Design review of an antibody Fv against a Cereibacter glyoxalase family protein

Target, the glyoxalase family protein: MIDQCSLHVTDLERSRCFYDAALGRLGIPTGRAARSGVHWVGDGVEAFSINEIRSGRNARQVREAHLAFVARSRPAVDAFHAAALRAGGRNDREPGLRPEYHPNYYAALVLDPDGHRIEAVCHTPD

Starting Fv: VH: QVQLQESGPGLVAPSQSLSITCTVSGFSPRNYVDNWVRQPPGKGLEWLGMIGRFGNTGYNSALKSRLSISKDNSKSQVFLKMNSLHTDDTARYYCARETDLIMDYWGQGTTVTVSS VL: DIVLTQSPASLSASVGETVTITCRASGNVRDLLAWYQQKQGKSPQLLVYYADELADGVPSRFSGSGSGTQYSLKINSLQPDDFGSYYCQHAYLPLTFGGGTKLEIK

The predicted pose of the binder on its target:
Amino acid sequence: MIDQCSLHVTDLERSRCFYDAALGRLGIPTGRAARSGVHWVGDGVEAFSINEIRSGRNARQVREAHLAFVARSRPAVDAFHAAALRAGGRNDREPGLRPEYHPNYYAALVLDPDGHRIEAVCHTPD
Amino acid sequence: QVQLQESGPGLVAPSQSLSITCTVSGFSPRNYVDNWVRQPPGKGLEWLGMIGRFGNTGYNSALKSRLSISKDNSKSQVFLKMNSLHTDDTARYYCARETDLIMDYWGQGTTVTVSS
Amino acid sequence: DIVLTQSPASLSASVGETVTITCRASGNVRDLLAWYQQKQGKSPQLLVYYADELADGVPSRFSGSGSGTQYSLKINSLQPDDFGSYYCQHAYLPLTFGGGTKLEIK
């Protein structure tokens, strides 16, 4: 369905450290530098990346995005949330069930250093 | 071999400042979170603060107005500074490496006595 | 700030006995709880992380359990080397430790 997703960030190293910490708890390996930023491998493909926006008059603009990553377990969702907060993220929603979506929808949300909404979700019973 | 070594002043007068250096080897502070923990004589462990890979900091709520944590990645050193010392700041001070939310390697600690 | 309350504060037991130390959190710590052992005059050492995962090299007679606000460390078949102090710690900022449990051998 989605081939690639990329987010603009204002400080590449700050955001790399954030995503390494948060996505590492979902079993995603440390990001790899590439020509256009940093890339993470999901299920054998580099499906997620960040790119630094160039400094200038608009470098401070926050581009709100909402991206959800699959977690394989509820403990992984919990660890994702704690690691993201440790790495400079902000709480958006604590880990918990969202039965309004379906009975086993278990998710947490954080804001990355630029205000992007990053979610981890587990769909299976624990 | 991962090692952490604290180096501090030993004896400090009240109202002065404390500076402790954690020198690390077998890893770079660029790649890990580092924590500071203290233990007063005969008492439990008290978390003081952390510094992340990027340099973001977090501090013990009761102590944060007096604490500063910094690092020099090129020297493999992490620094703790505490201002306005009191006698109840007498403790053994540890630095610890954190991996995945856990403190997996600890230094030997250095004892600091705050006394007139 | 989350407060961790350990019980008991001290405990005496014989070699070969099984003991359990508890840690109660003032808020849900979502299994992000570690246990540390500190032997007399030594630095703390990690025993258990994520509530129930054993650190490398820790004997299987140690086990962690619990969820939410209630956690336990169990030591089966106590050995002479197991005495010392034990601390729980949660992973939310600001970090806090439990008050500790001193385990003494009879």

The site was mostly helical, with one patch running from E13 to R25 and another from D78 to R86, next to a loop carrying P95. In the starting model, R86 formed a salt bridge with heavy-chain E98 among hydrophobic side chains from both antibody chains, while R25 was held by heavy-chain D100 and light-chain Y50.

Residues without a chain label belong to the target, and numbering runs sequentially along each chain instead of following an antibody scheme. All structures and binding outcomes here were predictions, with no experimental measurements behind them. Each trial modified the incumbent, meaning the best design up to that point.

Trial 1 combined heavy-chain E98Y with light-chain R30Y and Y50W. Relative to the starting design, these substitutions greatly weakened the predicted association. The original side chains had made salt bridges to R86 and E94 and a hydrogen bond to R25, respectively. The variant could not be placed reliably on the target, so its contacts were unknown. Trading charged partners for bulky aromatics was a plausible cause, but no single substitution could be blamed.

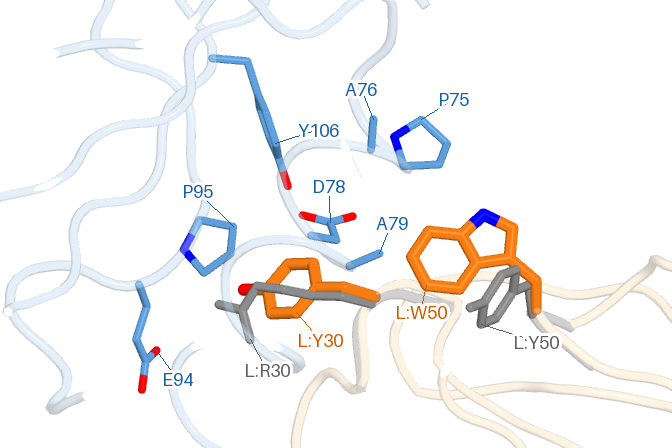
Light-chain R30Y and Y50W are laid onto the earlier pose near D78, E94 and P95, with old side chains gray, new ones orange and target residues blue. Throughout, dashed lines are the polar contacts of just the one model drawn; the text follows the consensus of the predictions, so the two can differ.

In trial 2, when heavy-chain D100L and light-chain Y50F were applied, modelled binding became far weaker. Both original residues had rested against R25, the aspartate forming a salt bridge and the tyrosine a hydrogen bond. No dependable pose emerged, but leucine and phenylalanine lack the side-chain oxygens for those bonds, which suggested that R25 needed polar partners.

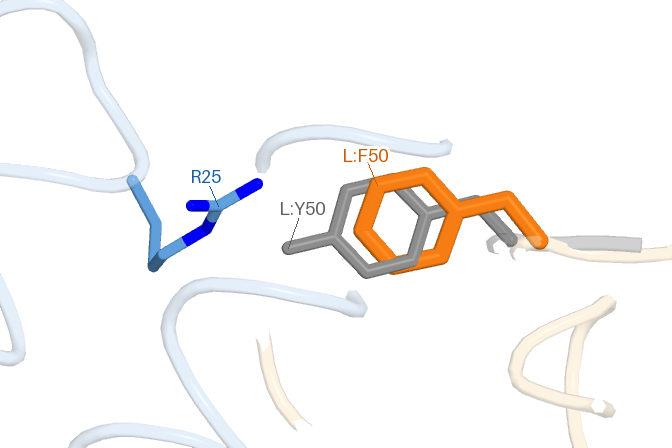
Light-chain Y50F is shown beside R25.

With heavy-chain N56S and L101D plus light-chain L95D in trial 3, predicted binding fell sharply. Heavy-chain N56 had hydrogen-bonded to the R86 backbone, heavy-chain L101 had covered A82, A83 and R86, and light-chain L95 had only grazed R86. The variant's placement was uncertain. Burying a carboxylate against two alanines would be costly and may have contributed.

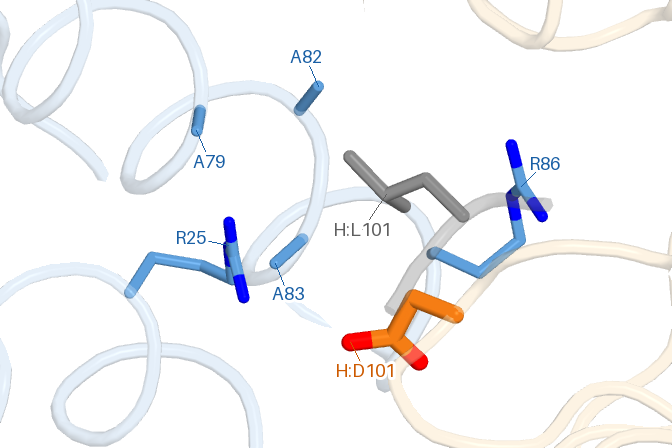
Heavy-chain L101D is superimposed on the earlier pose near A82, A83 and R86.

Trial 4 made the single substitution light-chain A91L. Relative to the incumbent, still the starting design, it greatly strengthened the predicted association and was carried forward. The position kept the hydrogen bond from its backbone to R86, and the new contacts appeared elsewhere. Heavy-chain V33 met R86, and heavy-chain R30 settled against R16 despite their like charges. The larger side chain may have adjusted how the Fv sat on the target, although its own contacts did not explain the gain.

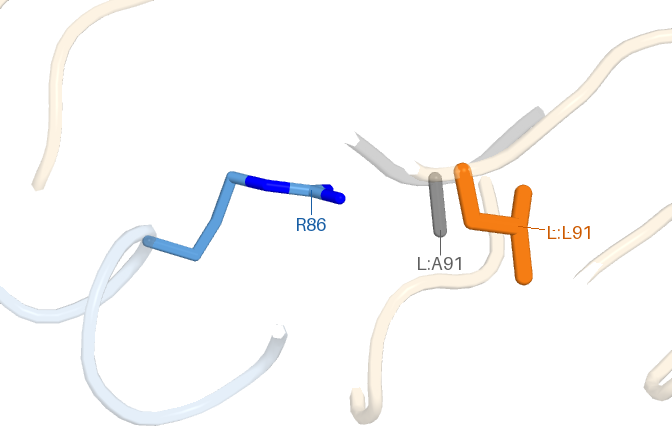
Light-chain A91L is shown beside R86.

When light-chain R30K, L91A and Y92S were applied in trial 5, binding was predicted to weaken. The lysine lay against P75, whereas the arginine had contacted D78 and P95 and hydrogen-bonded to the P95 backbone. Light-chain position 92 made only marginal contact before and after. The contacts gained in trial 4 disappeared, so the return to alanine was a likely contributor.

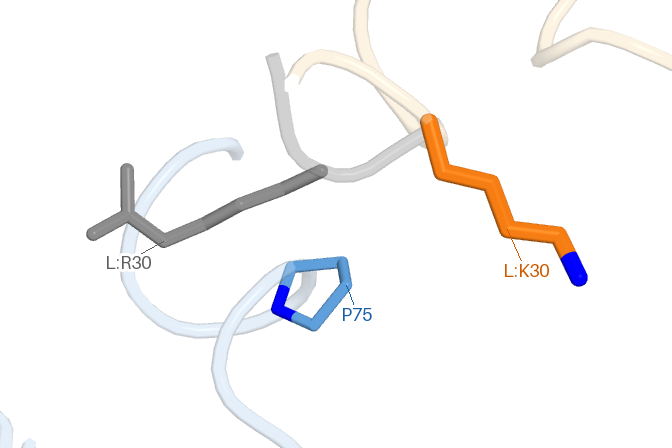
Light-chain R30K is shown near P75, with the old binder laid onto the new pose.

With heavy-chain R53H and light-chain L32F and L91H in trial 6, computed binding was much weaker. Heavy-chain R53 had formed a salt bridge with E13 in the incumbent, but its replacement found no lasting partner. Light-chain F32 reached D78 and A82 as well as A79, and light-chain H91 kept the backbone hydrogen bond to R86. Elsewhere, heavy-chain D100 lost its salt bridge to R25. The broader aromatic contact apparently could not offset the lost charge pairs or the removal of light-chain L91.

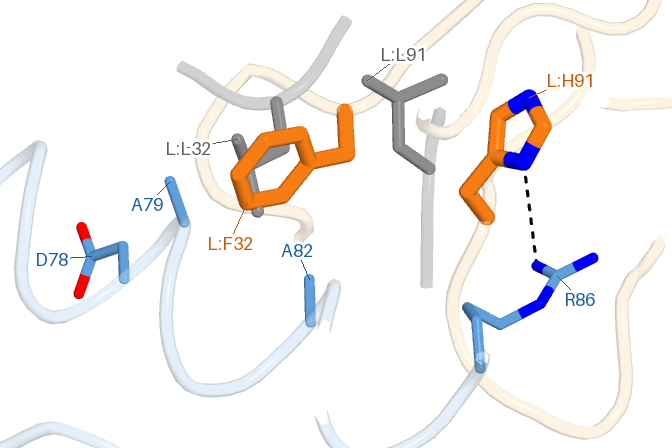
Light-chain L32F and L91H are shown with D78, A79, A82 and R86.

Trial 7 introduced heavy-chain F54E, which left the predicted association about level with the incumbent's and was not retained. Glutamate lay against E13, R14 and C17 just as phenylalanine had, although it brought a negative charge close to E13. Some packing around R16 and R86 was lost, while light-chain L95 gained contact with R86. An aromatic ring therefore seemed dispensable at this position.

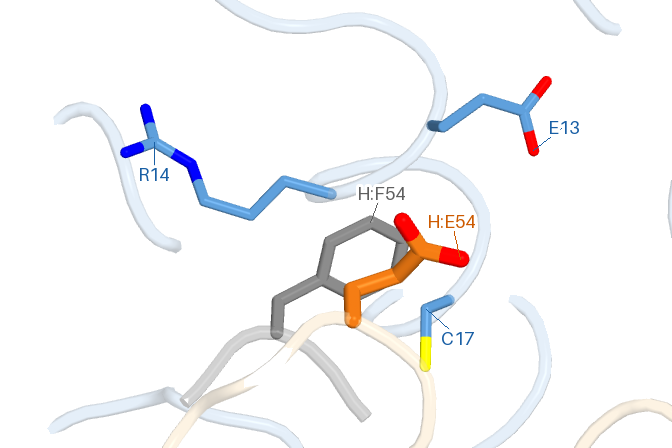
Heavy-chain F54E is shown against E13, R14 and C17.

When trial 8 applied heavy-chain R30S and L101S with light-chain Y50D, expected binding dropped steeply. Heavy-chain R30 had paired with E13, heavy-chain L101 had covered the alanine patch beside R86, and light-chain Y50 had hydrogen-bonded to R25. The model gave no trustworthy arrangement for the variant. Shortening these side chains probably withdrew support from several parts of the site at once.

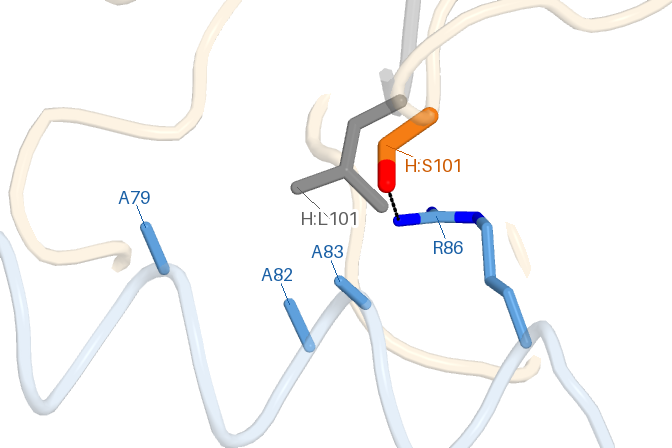
Heavy-chain L101S is shown with A79, A82, A83 and R86.

With light-chain R30K alone in trial 9, predicted binding held roughly steady, and the incumbent stayed. Lysine preserved the contact with D78 but gave up the arginine's packing and hydrogen bond at P95. That reach to the loop appeared to add little, and this substitution alone was unlikely to explain the loss in trial 5.

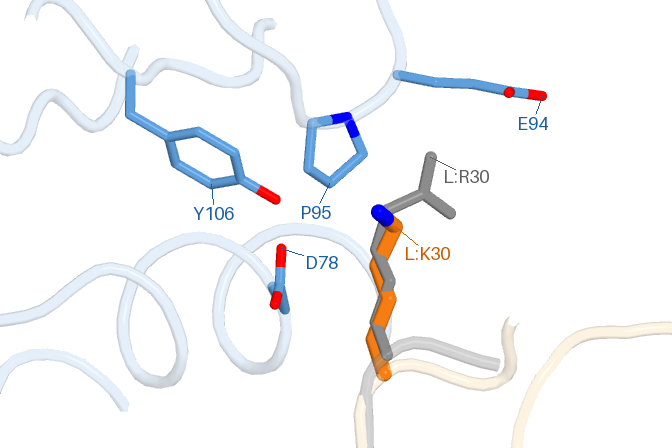
Light-chain R30K is shown near D78, E94, P95 and Y106.

Trial 10 combined heavy-chain V33L and F54L with light-chain Y50N. Relative to the incumbent, they weakened the modelled association severely. Heavy-chain L33 still touched R86, and heavy-chain L54 kept E13 and C17 but lost R14. Light-chain N50 no longer engaged R25, and heavy-chain L101 lost contact with R86. Asparagine may have been too short to stand in for tyrosine, though its effect was not isolated.

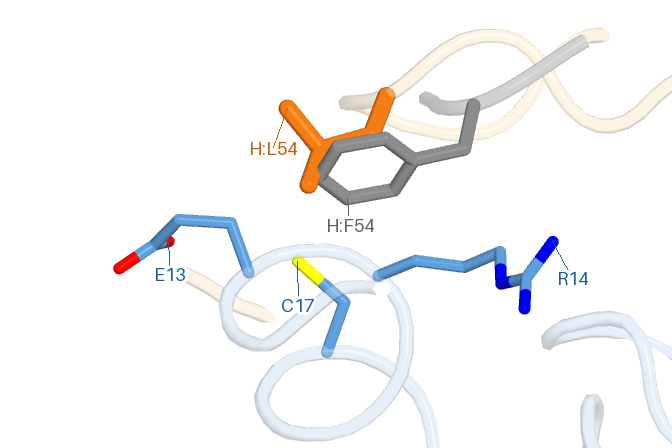
Heavy-chain F54L is shown against E13, R14 and C17.

When heavy-chain N31V and light-chain R30K were applied in trial 11, binding was predicted to strengthen, and both entered the incumbent. The asparagine had lain against C17 and A21, whereas valine sat against D20 and A21. The lysine again kept D78 and let go of P95. Because it had been neutral alone on the same background, valine was the likely source of the gain, perhaps because a compact nonpolar side chain suited the methyl group of A21.

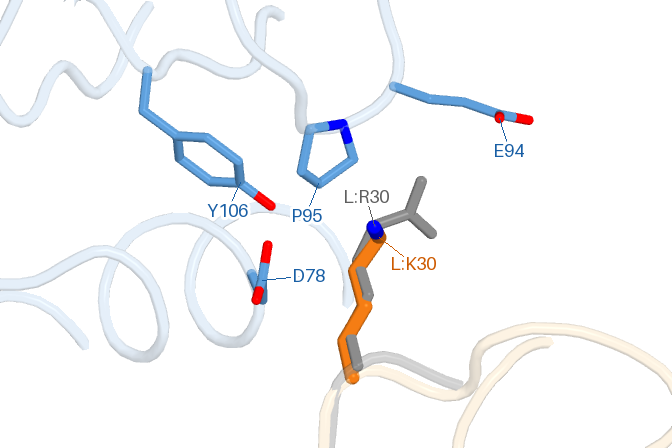
Light-chain R30K is shown with D78, E94, P95 and Y106.

With light-chain L93R in trial 12, computed binding weakened. Leucine had packed against R86, while arginine formed a salt bridge with E94 instead. Heavy-chain N35 gained a hydrogen bond to R86, but light-chain L91 lost its own, and heavy-chain R53 lost its pairing with E13. The new salt bridge seemed a poor exchange for the established arrangement around R86.

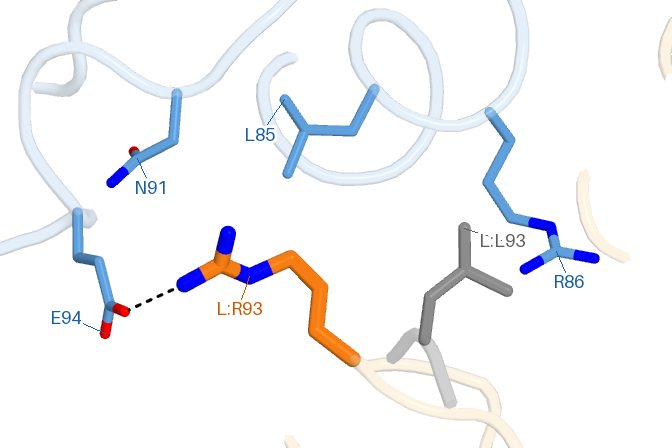
Light-chain L93R is shown among L85, R86, N91 and E94.

Trial 13 tested heavy-chain L101F, which left the predicted association far weaker than the incumbent's. Phenylalanine touched A82, A83 and R86, as leucine had. Heavy-chain V31 shifted from A21 to C17, heavy-chain M50 lost R86, and light-chain K30 gained a salt bridge with D78. These changes did not clearly account for so large a loss, but the rigid ring may have fitted poorly against the helix.

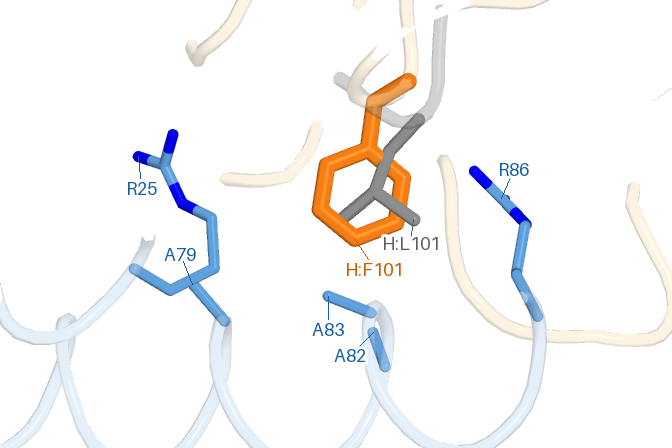
Heavy-chain L101F is shown with R25, A79, A82, A83 and R86.

When heavy-chain R30D and F54H were applied in trial 14, modelled binding declined. Histidine kept the phenylalanine's contacts with E13, R14 and C17. The arginine had paired with E13 and leaned on R16, whereas aspartate only brushed T30. Since heavy-chain position 54 had tolerated glutamate, the charge reversal was the likelier cause, even though it removed a positive charge from beside R16.

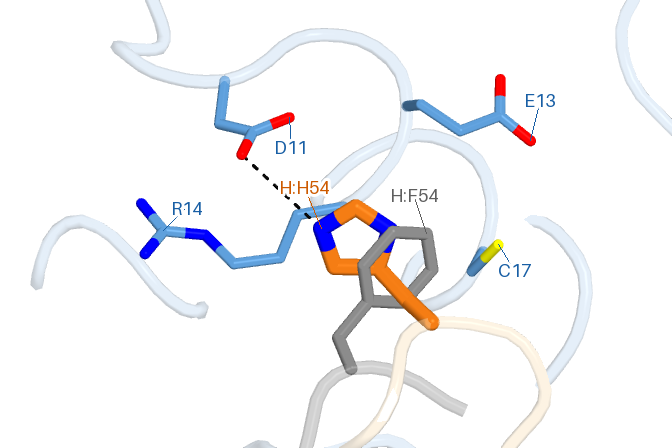
Heavy-chain F54H is shown near D11, E13, R14 and C17.

With heavy-chain V33T and G58N plus light-chain Y92A in trial 15, predicted binding improved, and all three were carried forward. Threonine only skimmed R86 where valine had packed against it, and heavy-chain position 58 had no consistent target contact in either form. The alanine gave up the tyrosine's contact with A82 and lightly touched R86. Light-chain L93 gained L85, while heavy-chain M50 lost R86. Removing the tyrosine might have let its loop settle closer, but the contacts offered no clear explanation.

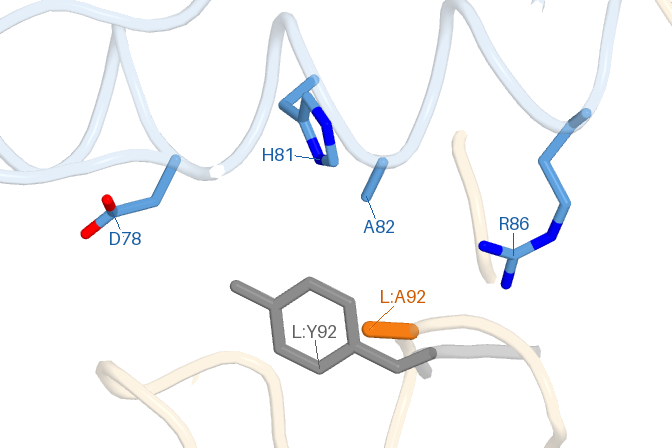
Light-chain Y92A is shown with D78, H81, A82 and R86.

Trial 16 made heavy-chain S28T. Relative to the incumbent, it did not appreciably alter the predicted association and was not kept. Neither side chain made sustained contact with the target, consistent with a conservative substitution outside the interface.

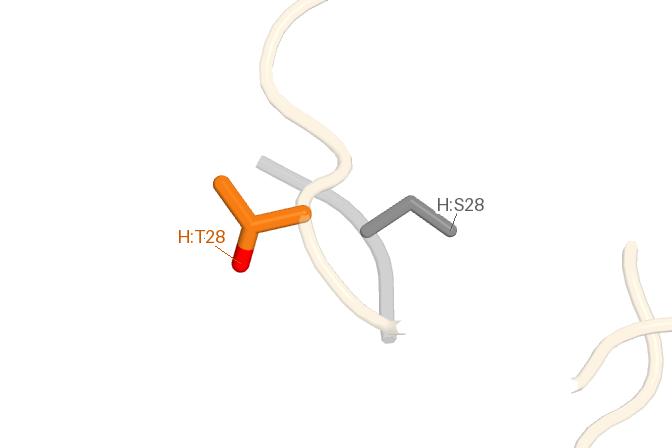
Heavy-chain S28T is shown with no target residue close enough to draw.

The best design overall came from trial 15 and was predicted to bind far better than the start, with a confidently modelled interface. It carried heavy-chain N31V, V33T and G58N and light-chain R30K, A91L and Y92A.

Final Fv: VH: QVQLQESGPGLVAPSQSLSITCTVSGFSPRVYTDNWVRQPPGKGLEWLGMIGRFGNTNYNSALKSRLSISKDNSKSQVFLKMNSLHTDDTARYYCARETDLIMDYWGQGTTVTVSS VL: DIVLTQSPASLSASVGETVTITCRASGNVKDLLAWYQQKQGKSPQLLVYYADELADGVPSRFSGSGSGTQYSLKINSLQPDDFGSYYCQHLALPLTFGGGTKLEIK

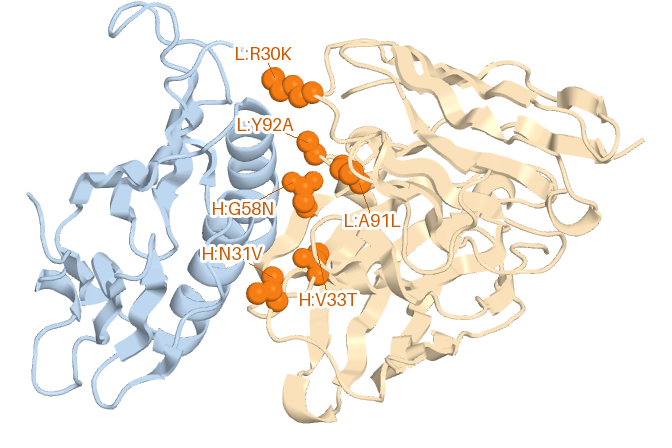
The final complex is shown with the target pale blue, the binder pale orange and side chains that differ from the start as orange spheres.

Taken together, the predictions favored a binder that surrounded R86 with both polar and aliphatic partners. Heavy-chain E98 supplied the salt bridge, heavy-chain N56 and the backbone of light-chain L91 supplied hydrogen bonds, and heavy-chain L101 and light-chain L93 supplied packing. Single substitutions gave the firmest evidence for those three leucines, which were preferred to alanine at light-chain position 91, phenylalanine at heavy-chain position 101 and arginine at light-chain position 93.

On the other patch, the favored designs offered R25 an acid at heavy-chain position 100 and a tyrosine at light-chain position 50, and offered E13 arginines at heavy-chain positions 30 and 53, although those preferences rested on combined substitutions. A small hydrophobic residue at heavy-chain position 31 appeared to suit A21. There was room for glutamate at heavy-chain position 54, lysine at light-chain position 30 and alanine at light-chain position 92. The predictions argued against stripping the polar partners from R25, R86 or E13, and against placing aromatic bulk, or probably charge, over A82 and A83.